# Reshaping a nanobody against a putative pterin-4-alpha-carbinolamine dehydratase

The starting design is a 113-residue nanobody, modelled against a short helix and the adjoining loop of its target, a putative pterin-4-alpha-carbinolamine dehydratase from Alphaproteobacteria. None of these binders has been made or tested, so every structure and outcome here is computed.

Target sequence: MYKKLNLEELLTTLSGWQEVDGREAIYKKITFKDFDEAFKAMIKIAEKAQQMNHHPEWFNVYNKLEITLTTHDAGGVTSYDQELASFIDAVCN

Starting nanobody: QVQLQESGGGLVQAGGSLRLSCAASGNIDSIHHTGWYRQAPGKEREFVAAIFRSGRTRYADSVKGRFTISRDNAKNTVYLQMNSLKPEDTAVYYCASNGGEYWGQGTQVTVSS

In silico complex, binder last:
């Protein structure tokens, strides 16, 4: 069961994530060395997302990956978004 | 691509005030929020305050009512006004952009009893 979070407080605990204008969501753009590295990261993130039953909004072109996290049912950000954001940082750093 | 430079630290008596500055240069457009963090010897770094592009602010419970974060967009500078200082506020204070994507070098604040 997720816990609803304050957007600004969440952002102060994460590195490189930003708010999304007009939305209760967090966003990060990651640039990889090449497509192979971007796709390997996406595979790991997809596995985690499926395990959590909590999936990102994301977009990939070549070595660039844009990720937006929010919890639609909560109308904002939750502990699920925090957990997935932390995992993404661990995989991509 | 972002450089952060803190200034304004020093030695002050308990009950006193200091104003820290964090000047940003480089790719300023990439900064979405700026925060202050502090680390005392032997302790983990802790969040102090943050200001977001919207102008909204957040404070750690330990500093609410005593510290004020503000921004001067013309100078690309974020300030931390620290009032009613206590010995427990003694630490190295760090400015950070976007939750720690870029960090300044830190400035020492020492509050004597």
């Amino acid at each position: 069961m997720y816990k609803k979070l304050n957007l600004e407080e969440l952002l102060t605990t994460l590195s490189g994530w930003q708010e999304v204008d007009g939305r209760e969501a967090i966003y990060k753009k990651i640039t990889f060395k090449d497509f192979d590295e971007a796709f390997k990261a996406m595979i790991k993130i997809a596995e985690k997302a499926q395990q959590m039953n909590h999936h990102p909004e994301w977009f990939n072109v070549y070595n660039k990956l844009e990720i937006t996290l929010t919890t639609h049912d909560a109308g904002g950000v939750t502990s699920y978004d925090q957990e997935l954001a932390s995992f993404i940082d661990a995989v991509c750093n | 691509q972002v450089q952060l430079q803190e200034s304004g630290g020093g030695l002050v008596q308990a009950g006193g005030s200091l104003r820290l500055s964090c000047a940003a240069s480089g790719n300023i457009d990439s900064i979405h929020h700026t925060g202050w963090y502090r680390q005392a010897p032997g302790k983990e770094r802790e969040f102090v305050a943050a200001i977001f592009r919207s102008g909204r602010t957040r404070y750690a419970d330990s500093v609410k009512g005593r510290f004020t974060i503000s921004r001067d967009n013309a100078k690309n500078t974020v300030y931390l006004q620290m009032n009613s200082l206590k010995p427990e506020d003694t630490a190295v204070y760090y400015c950070a952009s976007n939750g720690g994507e870029y960090w300044g070098q830190g400035t020492q604040v020492t509050v004597s009893s």

Residues are numbered sequentially along each chain, not by an antibody scheme.

The nanobody meets the helix with its framework and CDR2. Framework Tyr37 hydrogen-bonds to the backbone of target Thr12, and Phe47 rests against the same residue. In CDR2, Phe52 covers target Glu8, Leu11 and Thr12, while Arg56 and Arg58 form salt bridges with Glu8 and Glu9, respectively.

CDR3 follows the target's loop, where Asn98, Gly100 and Glu101 use their backbones to hydrogen-bond with Gly16 and Ser15. Further along, His32 in CDR1 hydrogen-bonds to target Gln18.

Each variant is built on and compared with the working design, meaning the best one so far.

## H33Y

Q: How does the H33Y variant bind the target compared with the working design?

A: It is predicted to bind more weakly. His33, in CDR1, only grazes target Leu11 and Trp17, and with tyrosine there the complex cannot be modelled reliably. The longer aromatic side chain may need more room than this spot offers. His33 stays.

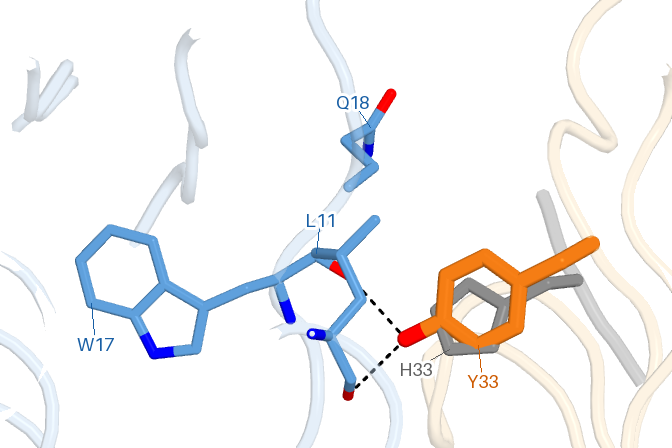
H33Y near target Leu11, Trp17 and Gln18, with the old side chain in gray, the new one in orange and target residues in blue. Each close-up shows one of several predicted models, with close polar atoms joined by dashes; only those that persist from model to model count as bonds in the text.

## G99D

Q: Does G99D reduce the nanobody's affinity for the target?

A: Yes, the predicted affinity drops sharply. Gly99 in CDR3 lightly brushes target Leu11, Leu14 and Ser15, where the helix gives way to the loop. The aspartate variant has no trustworthy placement on the target. Glycine has no side chain and can adopt unusual backbone angles, and either property could matter this close to the target. The change is dropped.

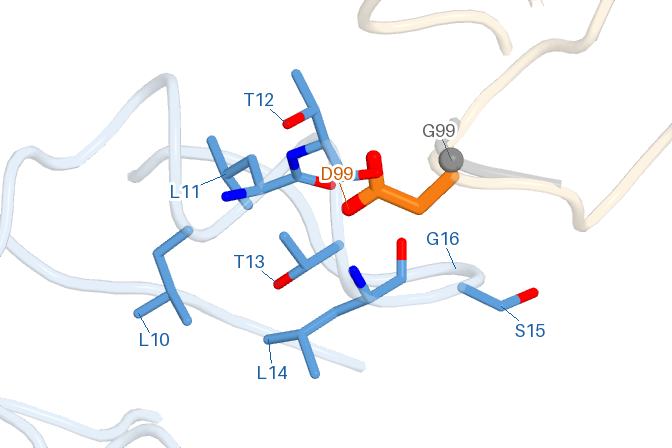
G99D laid onto the earlier design's pose, beside target Leu10 through Gly16.

## R58I

Q: Is the R58I variant a weaker or stronger partner for the target?

A: Stronger, according to the prediction. Arg58 in CDR2 lies against target Glu8 and Glu9 and forms a salt bridge with Glu9. Isoleucine touches both glutamates but gives up the bridge.

The contacts alone don't explain the gain. An exposed salt bridge competes with water and restrains a long, flexible side chain, so this one may be worth less than it looks. R58I joins the working design.

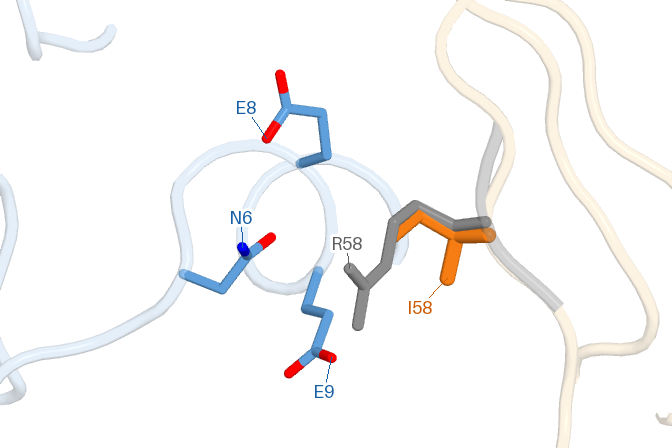
R58I beside target Asn6, Glu8 and Glu9.

## H33L

Q: How does binding with H33L compare with the working design?

A: It is predicted to be about the same. In the current model, the nanobody's His33 rests against target Leu11 and hydrogen-bonds to its backbone. Leucine keeps the contact but cannot make that bond, and the link from binder Gly100 to target Ser15 also disappears.

A nonpolar fit between the leucines may offset these losses. Given the tyrosine result, moderate size seems to matter more here than polarity. His33 is retained.

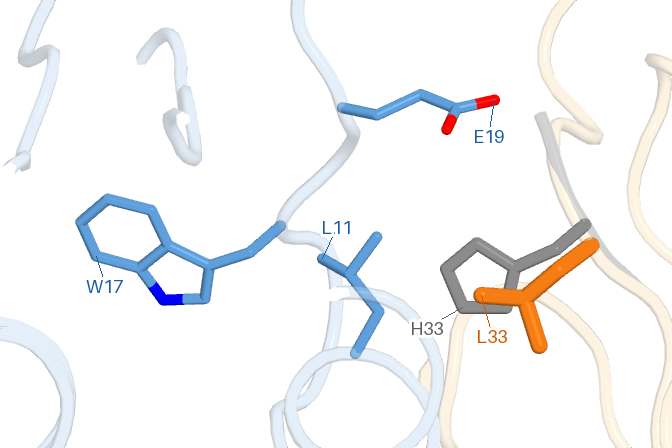
H33L near target Leu11, Trp17 and Glu19.

## F52N

Q: Does F52N lower affinity for the target?

A: Yes, and the computed loss is large. Phe52 in CDR2 lays its ring against target Glu8 and Leu11, whereas the asparagine variant finds no dependable binding position. A small polar amide is probably a poor substitute for a broad ring over the leucine and the carbon stem of the glutamate. Phe52 stays.

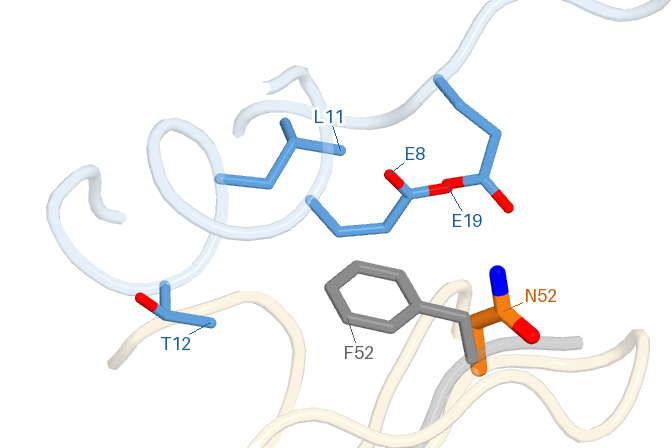
F52N laid onto the earlier design's pose, with target Glu8, Leu11, Thr12 and Glu19.

## R56K

Q: Does R56K make the nanobody a weaker or stronger partner?

A: A stronger one, the prediction suggests. Arg56 in CDR2 leans on target Glu8 and pairs with its negative charge, and lysine does the same. Its slimmer tip might suit the local geometry better, but the unchanged contacts offer no clear explanation. R56K is carried forward alongside R58I.

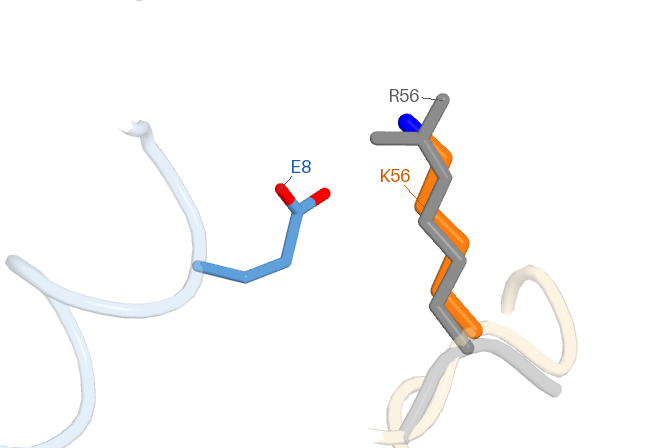
R56K next to target Glu8.

## G100T

Q: How tightly does the G100T variant bind relative to the working design?

A: It is expected to bind more tightly. The backbone of Gly100 in CDR3 hydrogen-bonds to target Ser15. Threonine shifts the pairing to target Leu14, with a backbone-to-backbone bond and further hydrogen bonding to that residue's main chain.

Replacing a flexible glycine may steady CDR3 in a shape that matches the target's exposed backbone. The working design now carries R58I+R56K+G100T.

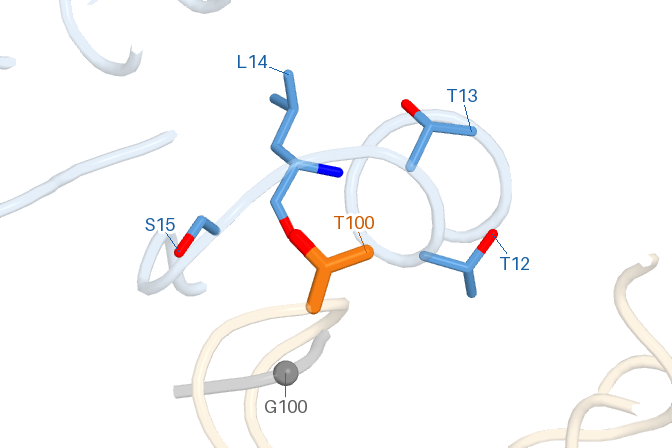
G100T beside target Thr12, Thr13, Leu14 and Ser15.

## I58A

Q: Does I58A cost the nanobody any affinity?

A: No, predicted affinity stays roughly level. The nanobody's Ile58 sits against target Glu8 and Glu9, while alanine only just reaches Glu8. Elsewhere, binder Ser54 gains a hydrogen bond to target Glu19, which may compensate.

Since so small a residue does as well, the earlier gain may owe more to removing arginine than to adding isoleucine. Ile58 remains.

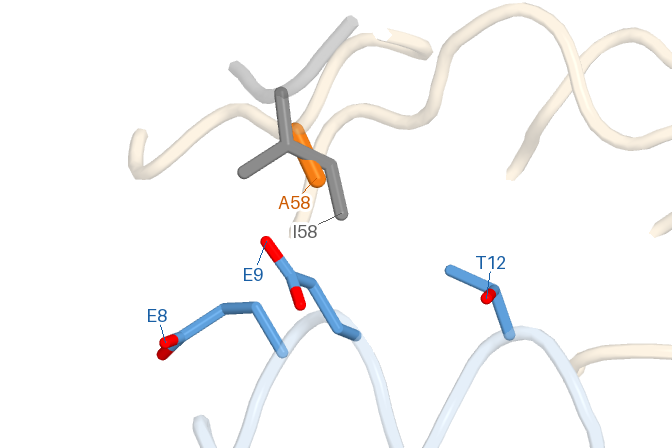
I58A near target Glu8, Glu9 and Thr12.

## F52W

Q: Is the F52W variant a weaker or stronger partner?

A: Neither, as far as the prediction can tell. Tryptophan covers target Glu8 and Leu11 just as the nanobody's Phe52 does. This fits the idea that the helix favors a broad aromatic face here, with no apparent reward for extra ring area. The working design keeps Phe52.

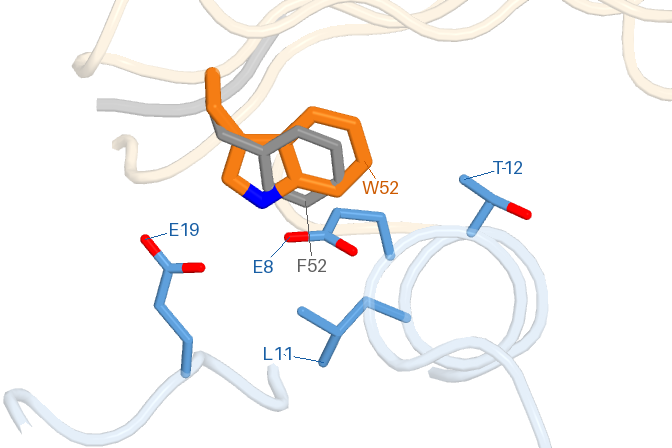
F52W with target Glu8, Leu11, Thr12 and Glu19.

## T100L

Q: How does the T100L variant compare with the working design in binding?

A: Its modelled binding is much the same. Leucine preserves the backbone-to-backbone bond that binder Thr100 makes with target Leu14. It loses threonine's additional hydrogen bonding and instead nestles against target Thr13, Leu14 and Ser15.

The shared backbone pairing may be what counts, with either a polar or a nonpolar side chain able to support it. Thr100 stays.

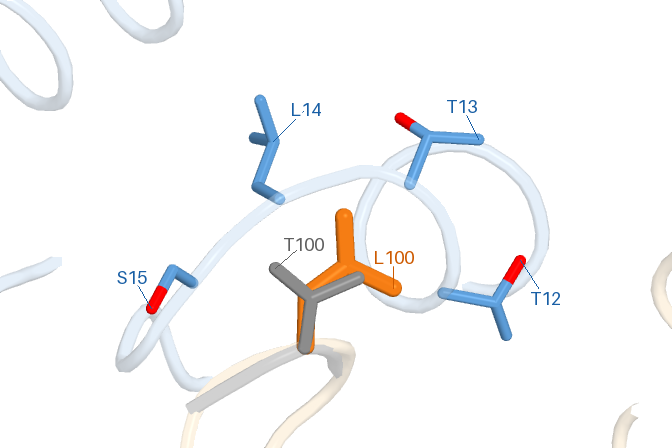
T100L beside target Thr12, Thr13, Leu14 and Ser15.

## I58H

Q: Does I58H reduce affinity for the target?

A: No, the computed affinity hardly moves. Histidine touches target Glu8 and Glu9, as isoleucine does, and the bond between binder Ser54 and target Glu19 appears again. With isoleucine, alanine and histidine all comparable, this CDR2 position looks tolerant of both size and polarity. Ile58 is kept.

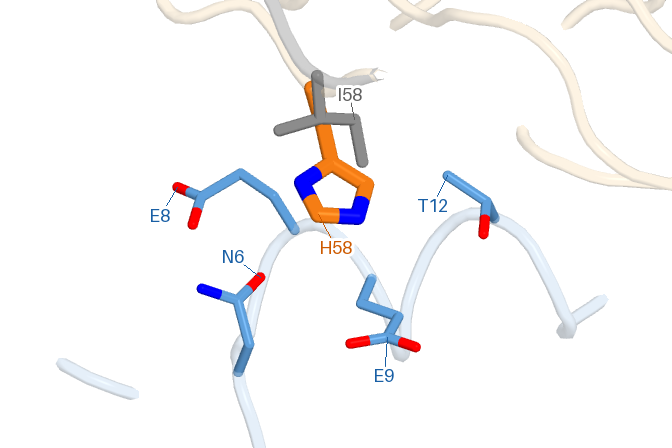
I58H near target Asn6, Glu8, Glu9 and Thr12.

## G99Y

Q: Does G99Y make for a weaker or stronger partner?

A: A much weaker one, by prediction. The nanobody's Gly99 now skims target Leu11, Thr12 and Leu14, and with tyrosine in its place no convincing complex emerges. A neutral ring fares as poorly as aspartate did, which points to limited space or backbone shape more than to charge. Gly99 stays.

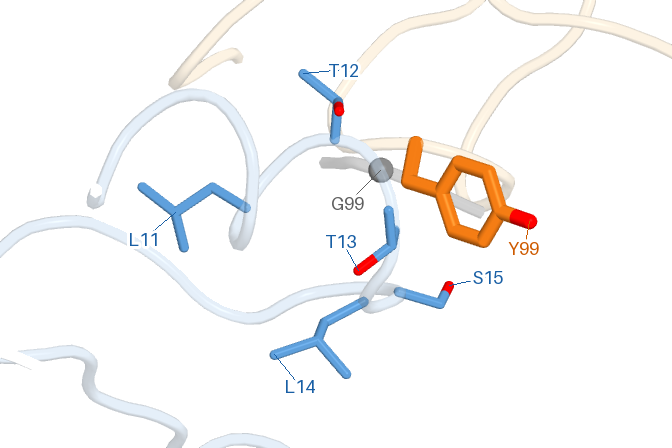
G99Y beside target Leu11 through Ser15.

## F52P

Q: How does the F52P variant bind compared with the working design?

A: It is predicted to bind far more weakly. Where binder Phe52 covers target Glu8 and Leu11, proline makes only faint contact with Glu8 and loses the leucine. Like asparagine, it lacks the reach of an aromatic ring, and its constrained backbone may also distort CDR2. The change is set aside.

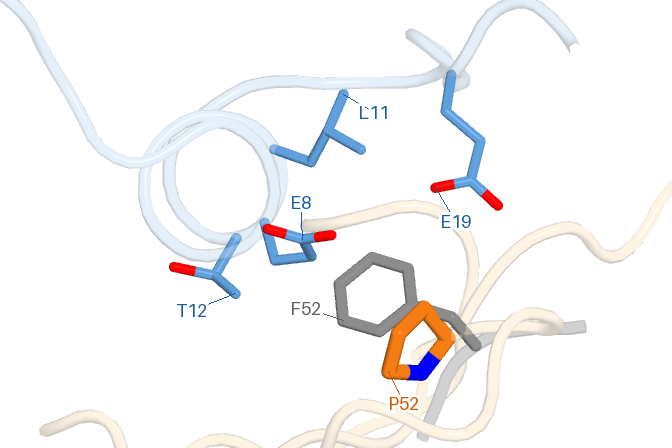
F52P with target Glu8, Leu11, Thr12 and Glu19.

## G99S

Q: Does G99S lower the nanobody's affinity?

A: Yes, by a wide margin in the prediction. Serine turns glycine's glancing contacts into hydrogen bonds with the backbone of target Leu11 and Leu14, and it presses against Thr12. However, binder Thr100 loses its backbone-to-backbone bond with Leu14.

Even a small side chain seems to disturb how CDR3 lies along the target, and the new bonds apparently cannot make up for that. Gly99 remains.

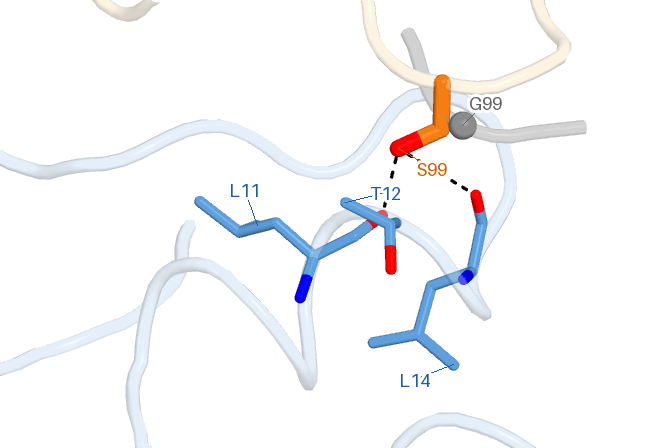
G99S near target Leu11, Thr12 and Leu14.

## H32S

Q: Is the H32S variant a weaker or stronger partner for the target?

A: Weaker, the modelling indicates. His32 in CDR1 both rests on target Gln18 and hydrogen-bonds to it. Serine keeps the contact but not the bond, probably because it is too short. Binder His33 picks up a hydrogen bond to the backbone of target Leu11, but this does not appear to cover the loss. His32 stays.

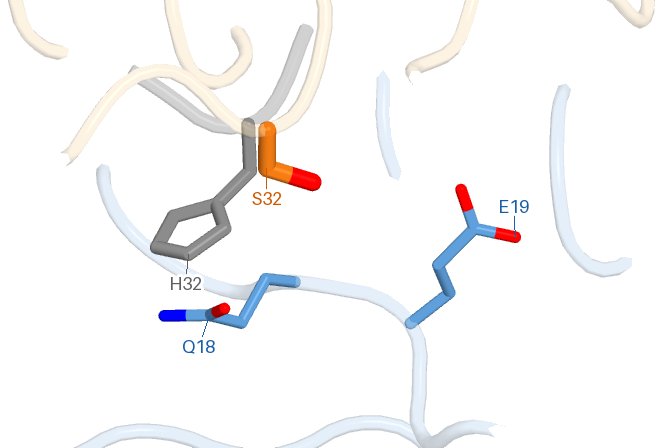
H32S beside target Gln18 and Glu19.

## N98F

Q: How well does the N98F variant bind relative to the working design?

A: Its predicted binding is much weaker. Asn98 in CDR3 pairs backbone to backbone with target Gly16, and the phenylalanine variant cannot be placed on the target with any certainty. Phenylalanine has the same backbone groups, so the likely trouble is its bulky ring crowding the interface or reshaping CDR3. Asn98 is retained.

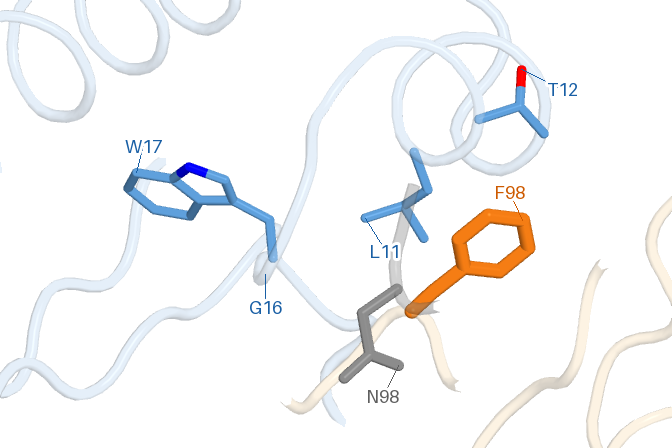
N98F near target Leu11, Thr12, Gly16 and Trp17.

## The resulting design

The best design overall is R58I+R56K+G100T. It is predicted to bind far better than the starting nanobody, and its interface is modelled with confidence.

Final nanobody: QVQLQESGGGLVQAGGSLRLSCAASGNIDSIHHTGWYRQAPGKEREFVAAIFRSGKTIYADSVKGRFTISRDNAKNTVYLQMNSLKPEDTAVYYCASNGTEYWGQGTQVTVSS

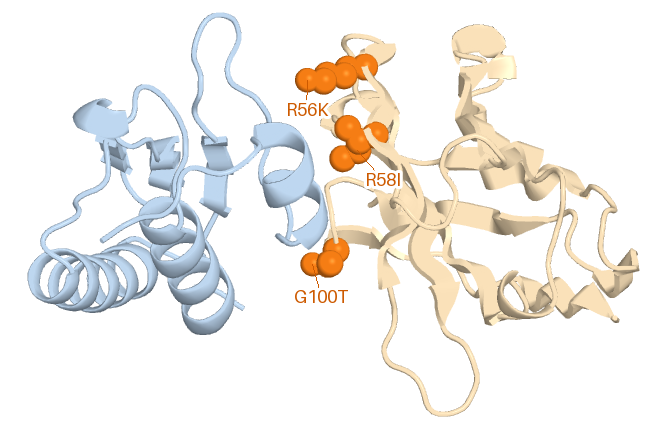
The whole final complex, with the target in pale blue, the nanobody in pale orange and the side chains that differ from the start as orange spheres.

## What this target wants from a binder

Along the helix, the predictions favor an aromatic residue at binder position 52, phenylalanine or tryptophan, to cover target Glu8 and Leu11. Lysine is preferred to arginine at 56 for the salt bridge with Glu8. Position 58 needs no bridge to Glu9, and isoleucine, alanine and histidine serve about equally. Framework Tyr37 and Phe47 hold target Thr12, though neither was varied.

Along the loop, the predictions favor a close backbone fit from CDR3: Asn98 paired with target Gly16, glycine at 99, and threonine or leucine at 100 paired with target Leu14. The unvaried Glu101 lies against target Ser15 and Gly16. In CDR1, they favor His32 for its hydrogen bond to target Gln18, and a medium-sized histidine or leucine at 33 against target Leu11.

The changes to avoid, on these predictions, are adding a side chain at binder position 99, losing the aromatic ring at 52, putting a bulky ring at 33 or 98, and shortening His32 to serine.